User: The target is the endonuclease domain of the replication-associated protein (Rep) from Beet curly top virus.

Target sequence: RIQAKNIFLTYPQCSLSKEEALEQIQGIQLSSNKKYIKIARELHEDGQPHLHVLLQLEGKVQITNIRLFDLVSPTRSAHFHPNIQGAKSSSDVKSYVDKDGDTIEWGEF

Starting minibinder sequence: QSPRERRLRPEILEVGAHVFAAIRKGNNRDYYRALDELAREYTFEEIKRQVDRLFDEGRLSAAVAVNFVEGLREVIEAQQ

Co-folded model of the target and the binder:
Amino acid sequence: RIQAKNIFLTYPQCSLSKEEALEQIQGIQLSSNKKYIKIARELHEDGQPHLHVLLQLEGKVQITNIRLFDLVSPTRSAHFHPNIQGAKSSSDVKSYVDKDGDTIEWGEF
Amino acid sequence: QSPRERRLRPEILEVGAHVFAAIRKGNNRDYYRALDELAREYTFEEIKRQVDRLFDEGRLSAAVAVNFVEGLREVIEAQQ
């Protein structure tokens, strides 16, 4: 159970493009408006891609459904379940997400 | 006493981030207890500086760094 306005998502072994992930995340219904989204793609030590997402909301939301942020492959044959973390400082999260430079953004930070 | 005058134990901070990530997977109580003990000896800024160094050196993933920093904020808040 998480109650936060800054949400950090980690999708291990996720082959979705940053753009596809952004589209799906924007479509997730939340009780507060989305303010800012940053998505980073990186290769894990095993060569498998990971996605990291910073999602900043206008206000706090309560997250009780651990499947709320699940993403699906374009063929719907694979589902990607993230680790979900609340964060008090979005600037700290953003700094870690920015390191590799393979990122996209939406909104105003 | 200023934070600069306190002796840092780099070997504990460096090992701590990796050990804390492993303990978190297996036992959240031990993880938060370890964070609480660390926060009683060092300031948030002192600890974060070492986490950032390990991250910049490629020795921590972003997910581990975020987990550690946010867990540390949580335990410091609870101490007050």

Expert: Every structure and binding outcome here is computed, not measured.

User: What does F20Y+I23L+N27R+A62S do to the binder?

Expert: This candidate slightly outperforms the start in silico and becomes the parent, the design that further substitutions build on. The start has no reliable placement on the target, so there are no old contacts to compare. In helix 4, S62 adds a hydroxyl that hydrogen bonds to target H52. Binder Y20 and L23 in helix 1 and R27 in the following loop make no consistent contact. The new bond may help, but its effect is not isolated.

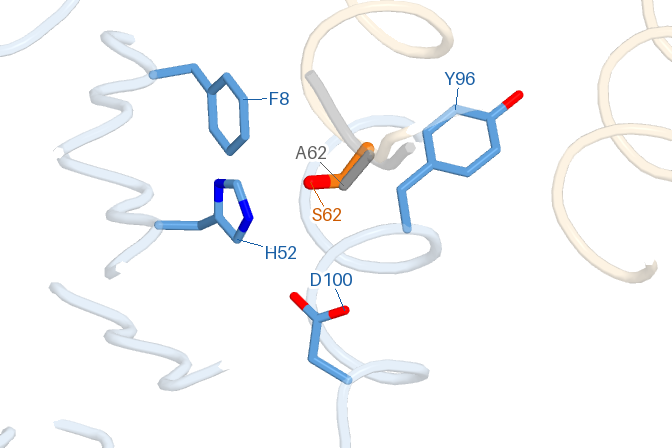
A62S near target F8, H52, Y96 and D100, with the old side chain gray, the new one orange and target residues blue. The close-ups each come from a single predicted structure, whose polar contacts are dashed; the text follows the consensus of the predictions, so the two can differ.

User: What about A17R+K25R+N28Q+D56G?

Expert: Predicted binding is about the same, so the parent stays. Binder positions 17, 25 and 28 have no lasting contact before or after. Glycine in helix 3 removes the D56 salt bridge to target K99, and the S62 bond to target H52 also goes, while binder Y20 and R24 gain contacts with target H44. These changes may offset one another.

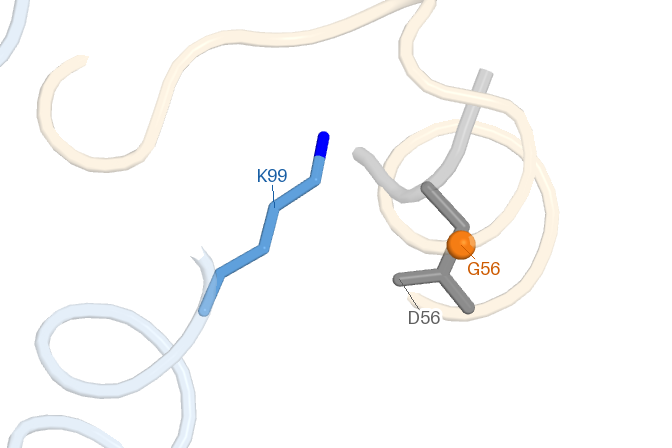
D56G beside target K99.

User: How does D56Y+V66Y+V69F+E77N fare?

Expert: It is less likely to bind, by the model, and is set aside. In the parent, D56 and E77 form salt bridges with target K99 and K88. In helix 4, V66 nestles among target F8, V93 and Y96, and V69 also meets that tyrosine. The candidate cannot be placed with confidence. Losing two charge pairs while crowding a hydrophobic patch with larger rings is a plausible cause.

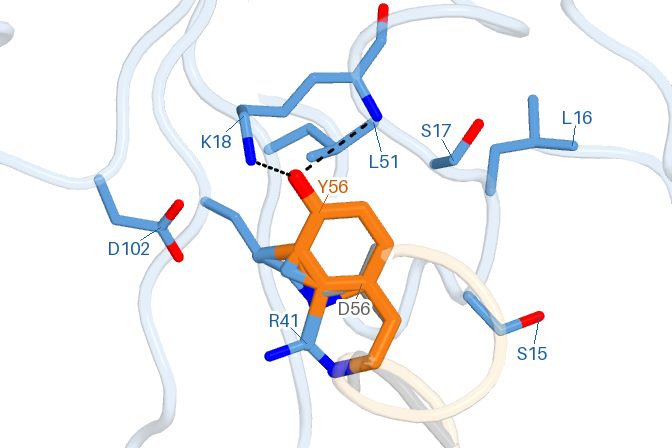
D56Y, with the old binder overlaid on the new pose, near target S15, L16, S17, K18 and R41.

User: And V51I+Q79R?

Expert: It performs much like the parent in silico and is not kept. Binder position 51 in helix 3 only grazes target Y96 with either side chain, and position 79 in helix 4 stays unengaged. Elsewhere, binder R27 and E70 reach target N83 and Q85, S62 trades its bond to target H52 for one to D100, and E77 loses target K88.

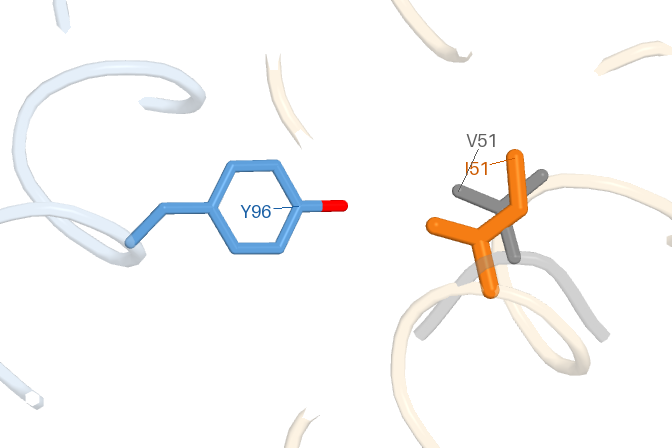
V51I beside target Y96.

User: What happens with N28Q+N67F?

Expert: The pair is predicted to boost binding greatly, and this candidate becomes the parent. Binder N28 has no regular partner, whereas the longer Q28 reaches from its loop to rest against target N83. Position 67 in helix 4 only brushes target Q85 before and after. Binder Y20 gains a hydrogen bond and packing with target H44, and R24 forms a salt bridge with target D46, while S62 loses its bond to target H52. The binder may settle differently as a whole, but the local contacts do not explain so large a gain.

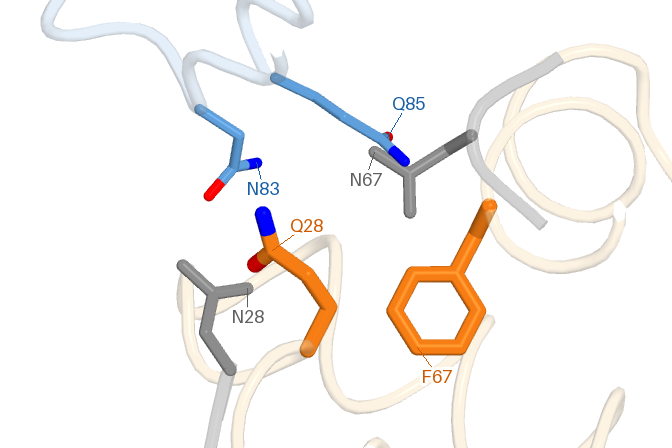
N28Q+N67F near target N83 and Q85, with the old binder overlaid on the new pose.

User: What does I12V+V19I+F55H+D56G do?

Expert: It underperforms by a wide margin in silico, leaving the parent in place. Binder I12 and V19 in helix 1 have no stable target contacts to lose. In helix 3, however, F55 lies against target Y96 and K99, and D56 pairs with that lysine. No dependable pose remains. An earlier candidate tolerates D56G, so suspicion falls on the smaller, more polar histidine at 55, though altered packing within the binder could also contribute.

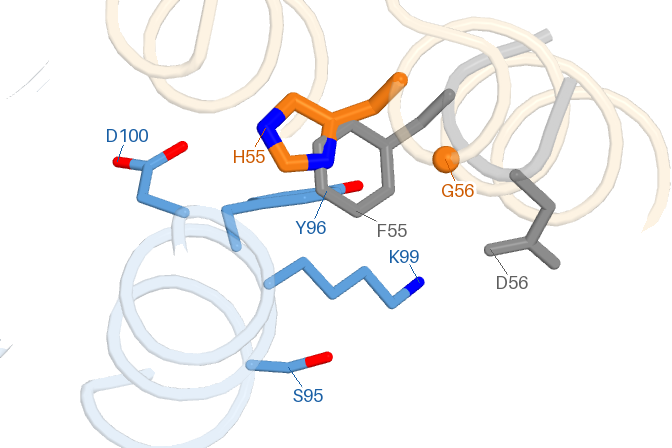
F55H+D56G near target S95, Y96, K99 and D100.

User: How about Y20S+A65I?

Expert: This candidate is more likely to bind, by the model, and is the new parent. Binder Y20 hydrogen bonds to and leans on target H44, which S20 only skims. In helix 4, I65 meets target Y96 as alanine does, but offers more hydrophobic surface. Binder Q28 trades target N83 for a bond to the I84 backbone, K48 bonds to target Y96, and A63 meets target H52. Binder V69 loses target Y96, and E70 loses its bond to the target S89 backbone. The gain may reflect this rearrangement, and neither substitution can be credited alone.

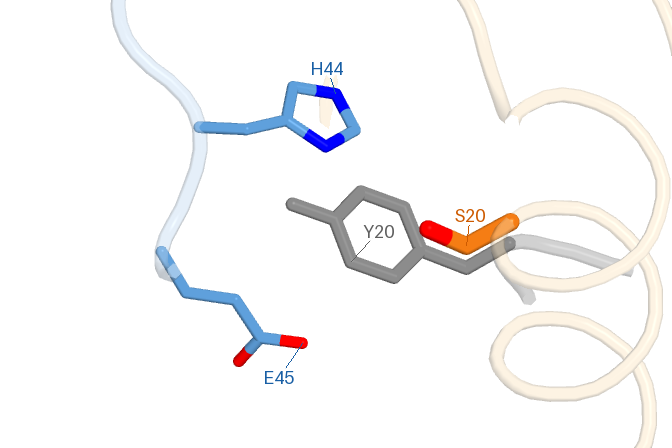
Y20S near target H44 and E45.

User: What comes of A17R+I65A?

Expert: Predicted binding hardly moves, and the parent is retained. Binder R17 finds no partner, and A65 still contacts target Y96. Binder V69 regains that ring, perhaps making up for the smaller side chain, while K48 loses its bond to it and lies against target D92. Isoleucine at 65 appears dispensable.

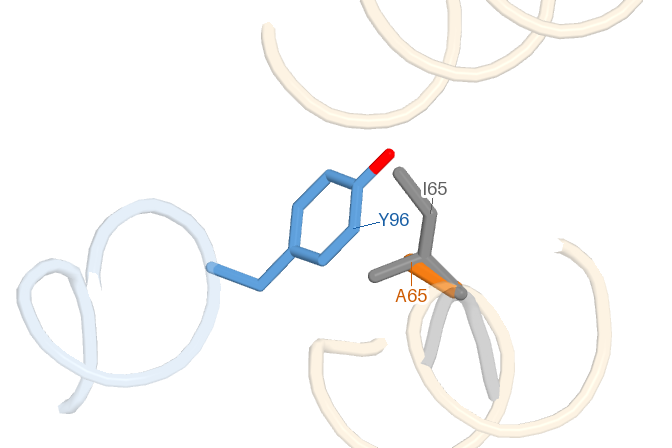
I65A beside target Y96.

User: And E14R+A17R?

Expert: It is about as likely to bind as the parent, by the model, and is not carried forward. Neither helix 1 position engages the target before or after, so the added positive charge has no direct partner. Binder R24 gains a hydrogen bond to target H44 without evident benefit.

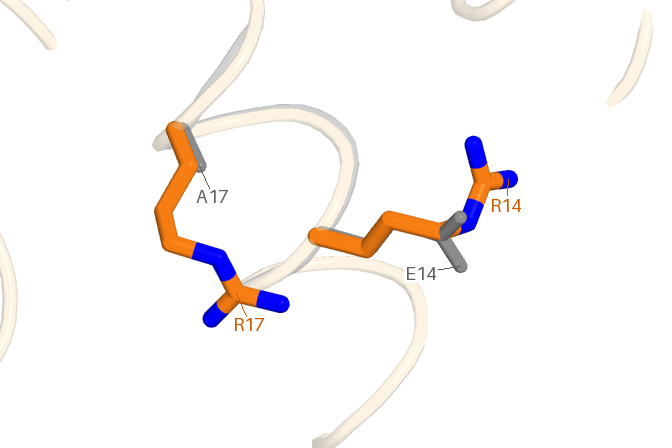
E14R+A17R, with no target residue close enough to be drawn.

User: What is the result of R24Q+K48Y+V66Y+R73N?

Expert: It is predicted to diminish binding sharply, so the parent stands. In the parent, R24 lies along target H44 and pairs with E45. Binder K48 in helix 3 and R73 in helix 4 both form salt bridges with target D92, and K48 also bonds to target Y96. The candidate removes these positive charges and has no trustworthy pose. Tyrosine may also be too large for the place V66 holds among target F8, V93 and Y96, but the effects cannot be separated.

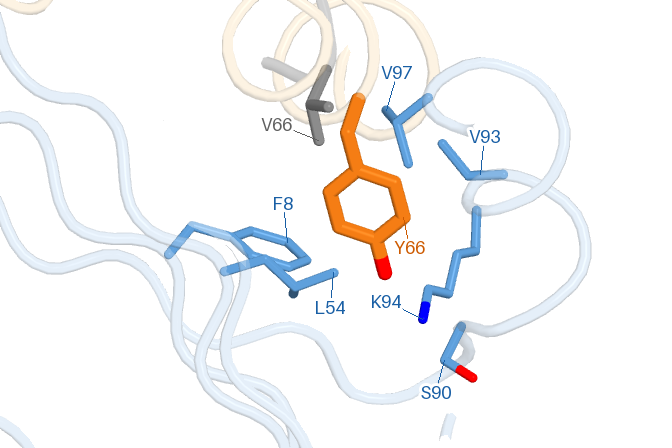
V66Y, with the old binder overlaid on the new pose, near target F8, L54, V93 and V97.

User: What about A17R+D30A?

Expert: It roughly ties the parent in silico and is not adopted. Neither binder position 17 nor position 30 in helix 2 holds a target contact with either side chain. A new hydrogen bond from binder Y32 to target Q85 makes no apparent difference.

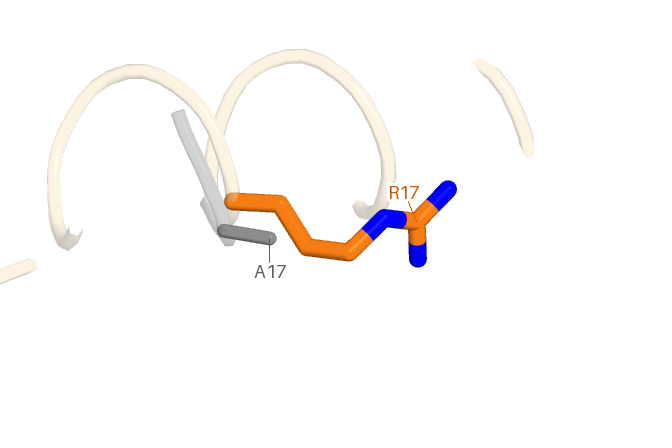
A17R, with no target residue near enough to be shown.

User: How does L23N+G26L+K48W+D56W do?

Expert: It is far less likely to bind, by the model, and is discarded. In the parent, L23 rests against target N83 and bonds to it through its backbone, while loop residue G26 just brushes it. Binder K48 and D56 pair with target D92 and K99. The candidate's placement is uncertain. Bulky, neutral tryptophans cannot replace those salt bridges, and losing both a hydrophobic leucine and a flexible glycine may disturb the region facing target N83.

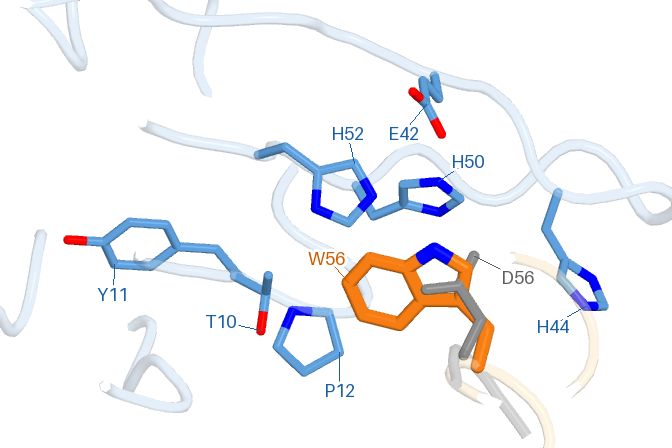
D56W, with the old binder overlaid on the new pose, near target T10, Y11, P12, H44 and H52.

User: What does A17R+S20Y change?

Expert: Predicted binding is essentially unchanged, and the parent keeps A17 and S20. Binder R17 again makes no regular contact. Y20 recovers the hydrogen bond and packing with target H44 that serine lacks, R24 bonds to the same histidine, and Q28 meets target N83. The extra contacts bring no clear advantage, suggesting that position 20 accepts either residue.

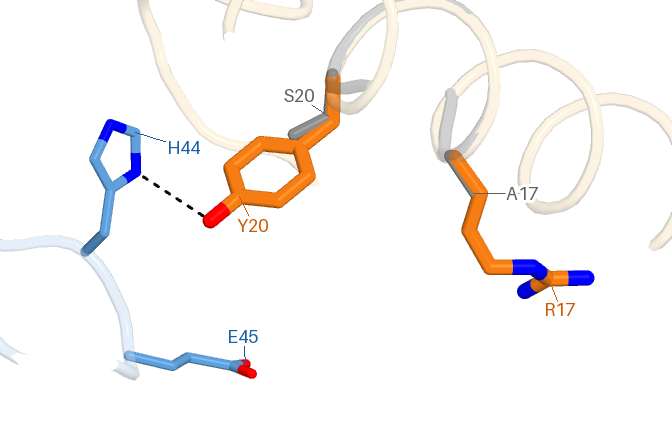
A17R+S20Y with target H44 and E45.

User: And V66I+F67N?

Expert: It performs on a par with the parent in silico, so neither substitution is kept. Binder I66 preserves valine's contacts with target F8, V93 and Y96, as suits a similar branched hydrophobic residue. In the current parent, F67 spreads across target F8, T10, N83, I84 and Q85, whereas N67 hydrogen bonds to T10. That bond may compensate, along with new packing of binder L23 against target T10 and of Q28 against target N83 and I84. Meanwhile, the L23 backbone bond to target N83 and the S62 contact with target Y96 disappear.

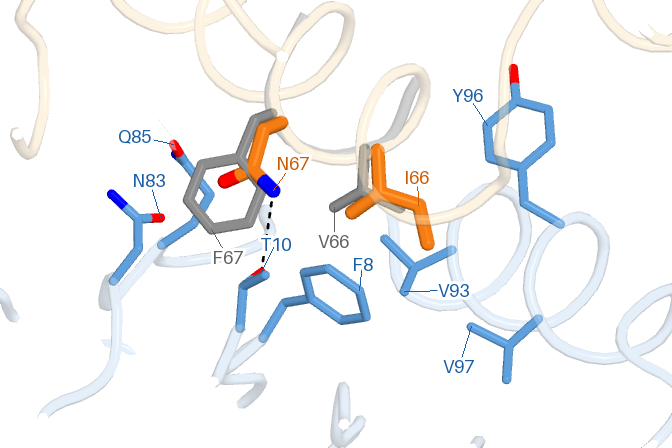
V66I+F67N near target F8, T10, N83, Q85, V93 and Y96.

User: What happens with Q28V+S62W?

Expert: The pair is predicted to diminish binding greatly, and the parent remains. Valine cannot make the side-chain bond from binder Q28 to the target I84 backbone, and only grazes target R1 and N83. Binder S62 bonds to target H52 and D100 and touches Y96. Tryptophan keeps a bond to target D100 and presses against F8, A40, H52, Y96 and V97, but loses the H52 bond. Target Y96 also gains contact with binder D52 and loses binder V66. The large ring may wedge helix 4 out of position, although Q28V could share the blame.

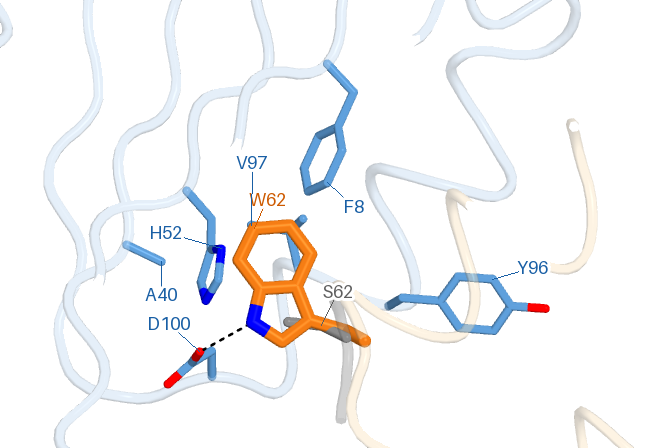
S62W among target F8, A40, H52, Y96, V97 and D100.

User: How about R7E+Q28N+I65A+F67N?

Expert: It is about equally likely to bind, by the model, so the parent is unchanged. Binder position 7 in helix 1 has no partner either way, and A65 still meets target Y96. N28 loses the bond to the target I84 backbone, and N67 retains only target Q85. The L23 backbone bond to target N83 and the K48 bond to target Y96 go too. However, binder R27 now bonds to the target I84 backbone and Q85, and L23 meets target T10. These may stand in for the lost contacts, which could explain why undoing N28Q+N67F costs so little here.

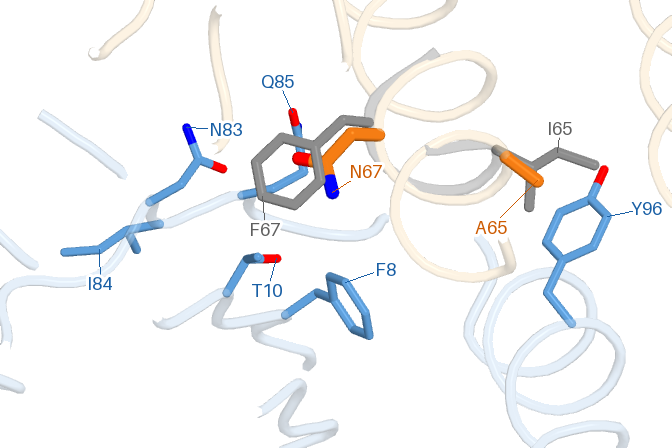
I65A+F67N near target F8, T10, N83, I84, Q85 and Y96.

User: Which design is best overall, and what does this target want from a binder?

Expert: The best is the parent established by Y20S+A65I, which far outperforms the start in silico. Relative to the start, it carries F20S+I23L+N27R+N28Q+A62S+A65I+N67F.

Final sequence: QSPRERRLRPEILEVGAHVSAALRKGRQRDYYRALDELAREYTFEEIKRQVDRLFDEGRLSSAVIVFFVEGLREVIEAQQ

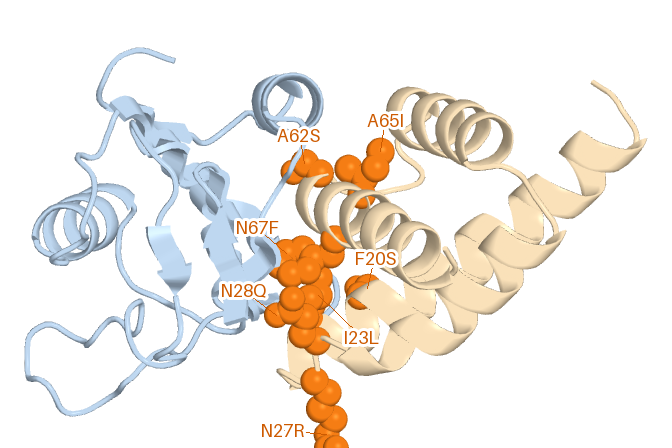
The final complex, with the target pale blue, the binder pale orange and side chains that differ from the start as orange spheres.

The predictions favor a hydrophobic center in which binder F55, A63, I65 and V66 cover the target surface around F8, V93 and Y96. Position 66 accepts valine or isoleucine, and position 65 alanine or isoleucine. Beside them, a small polar S62 bonds to target H52 and D100.

Around that center, the favored design has complementary charges: binder R24 with target E45, K48 and R73 with target D92, E77 with target K88, and D56 with target K99, although the last two pairs can each be lost without clear cost. Binder L23, Q28, F67, E70 and E74 line the target stretch from N83 to K88. This edge seems adaptable, accepting asparagine at 28 and 67 when neighbors supply other contacts.

Arginine at binder positions 14 and 17 brings no predicted gain. The predictions disfavor combinations that put large aromatic rings at 62 or 66, replace F55 with histidine, or remove several salt bridges at once, though each warning rests on substitutions made together.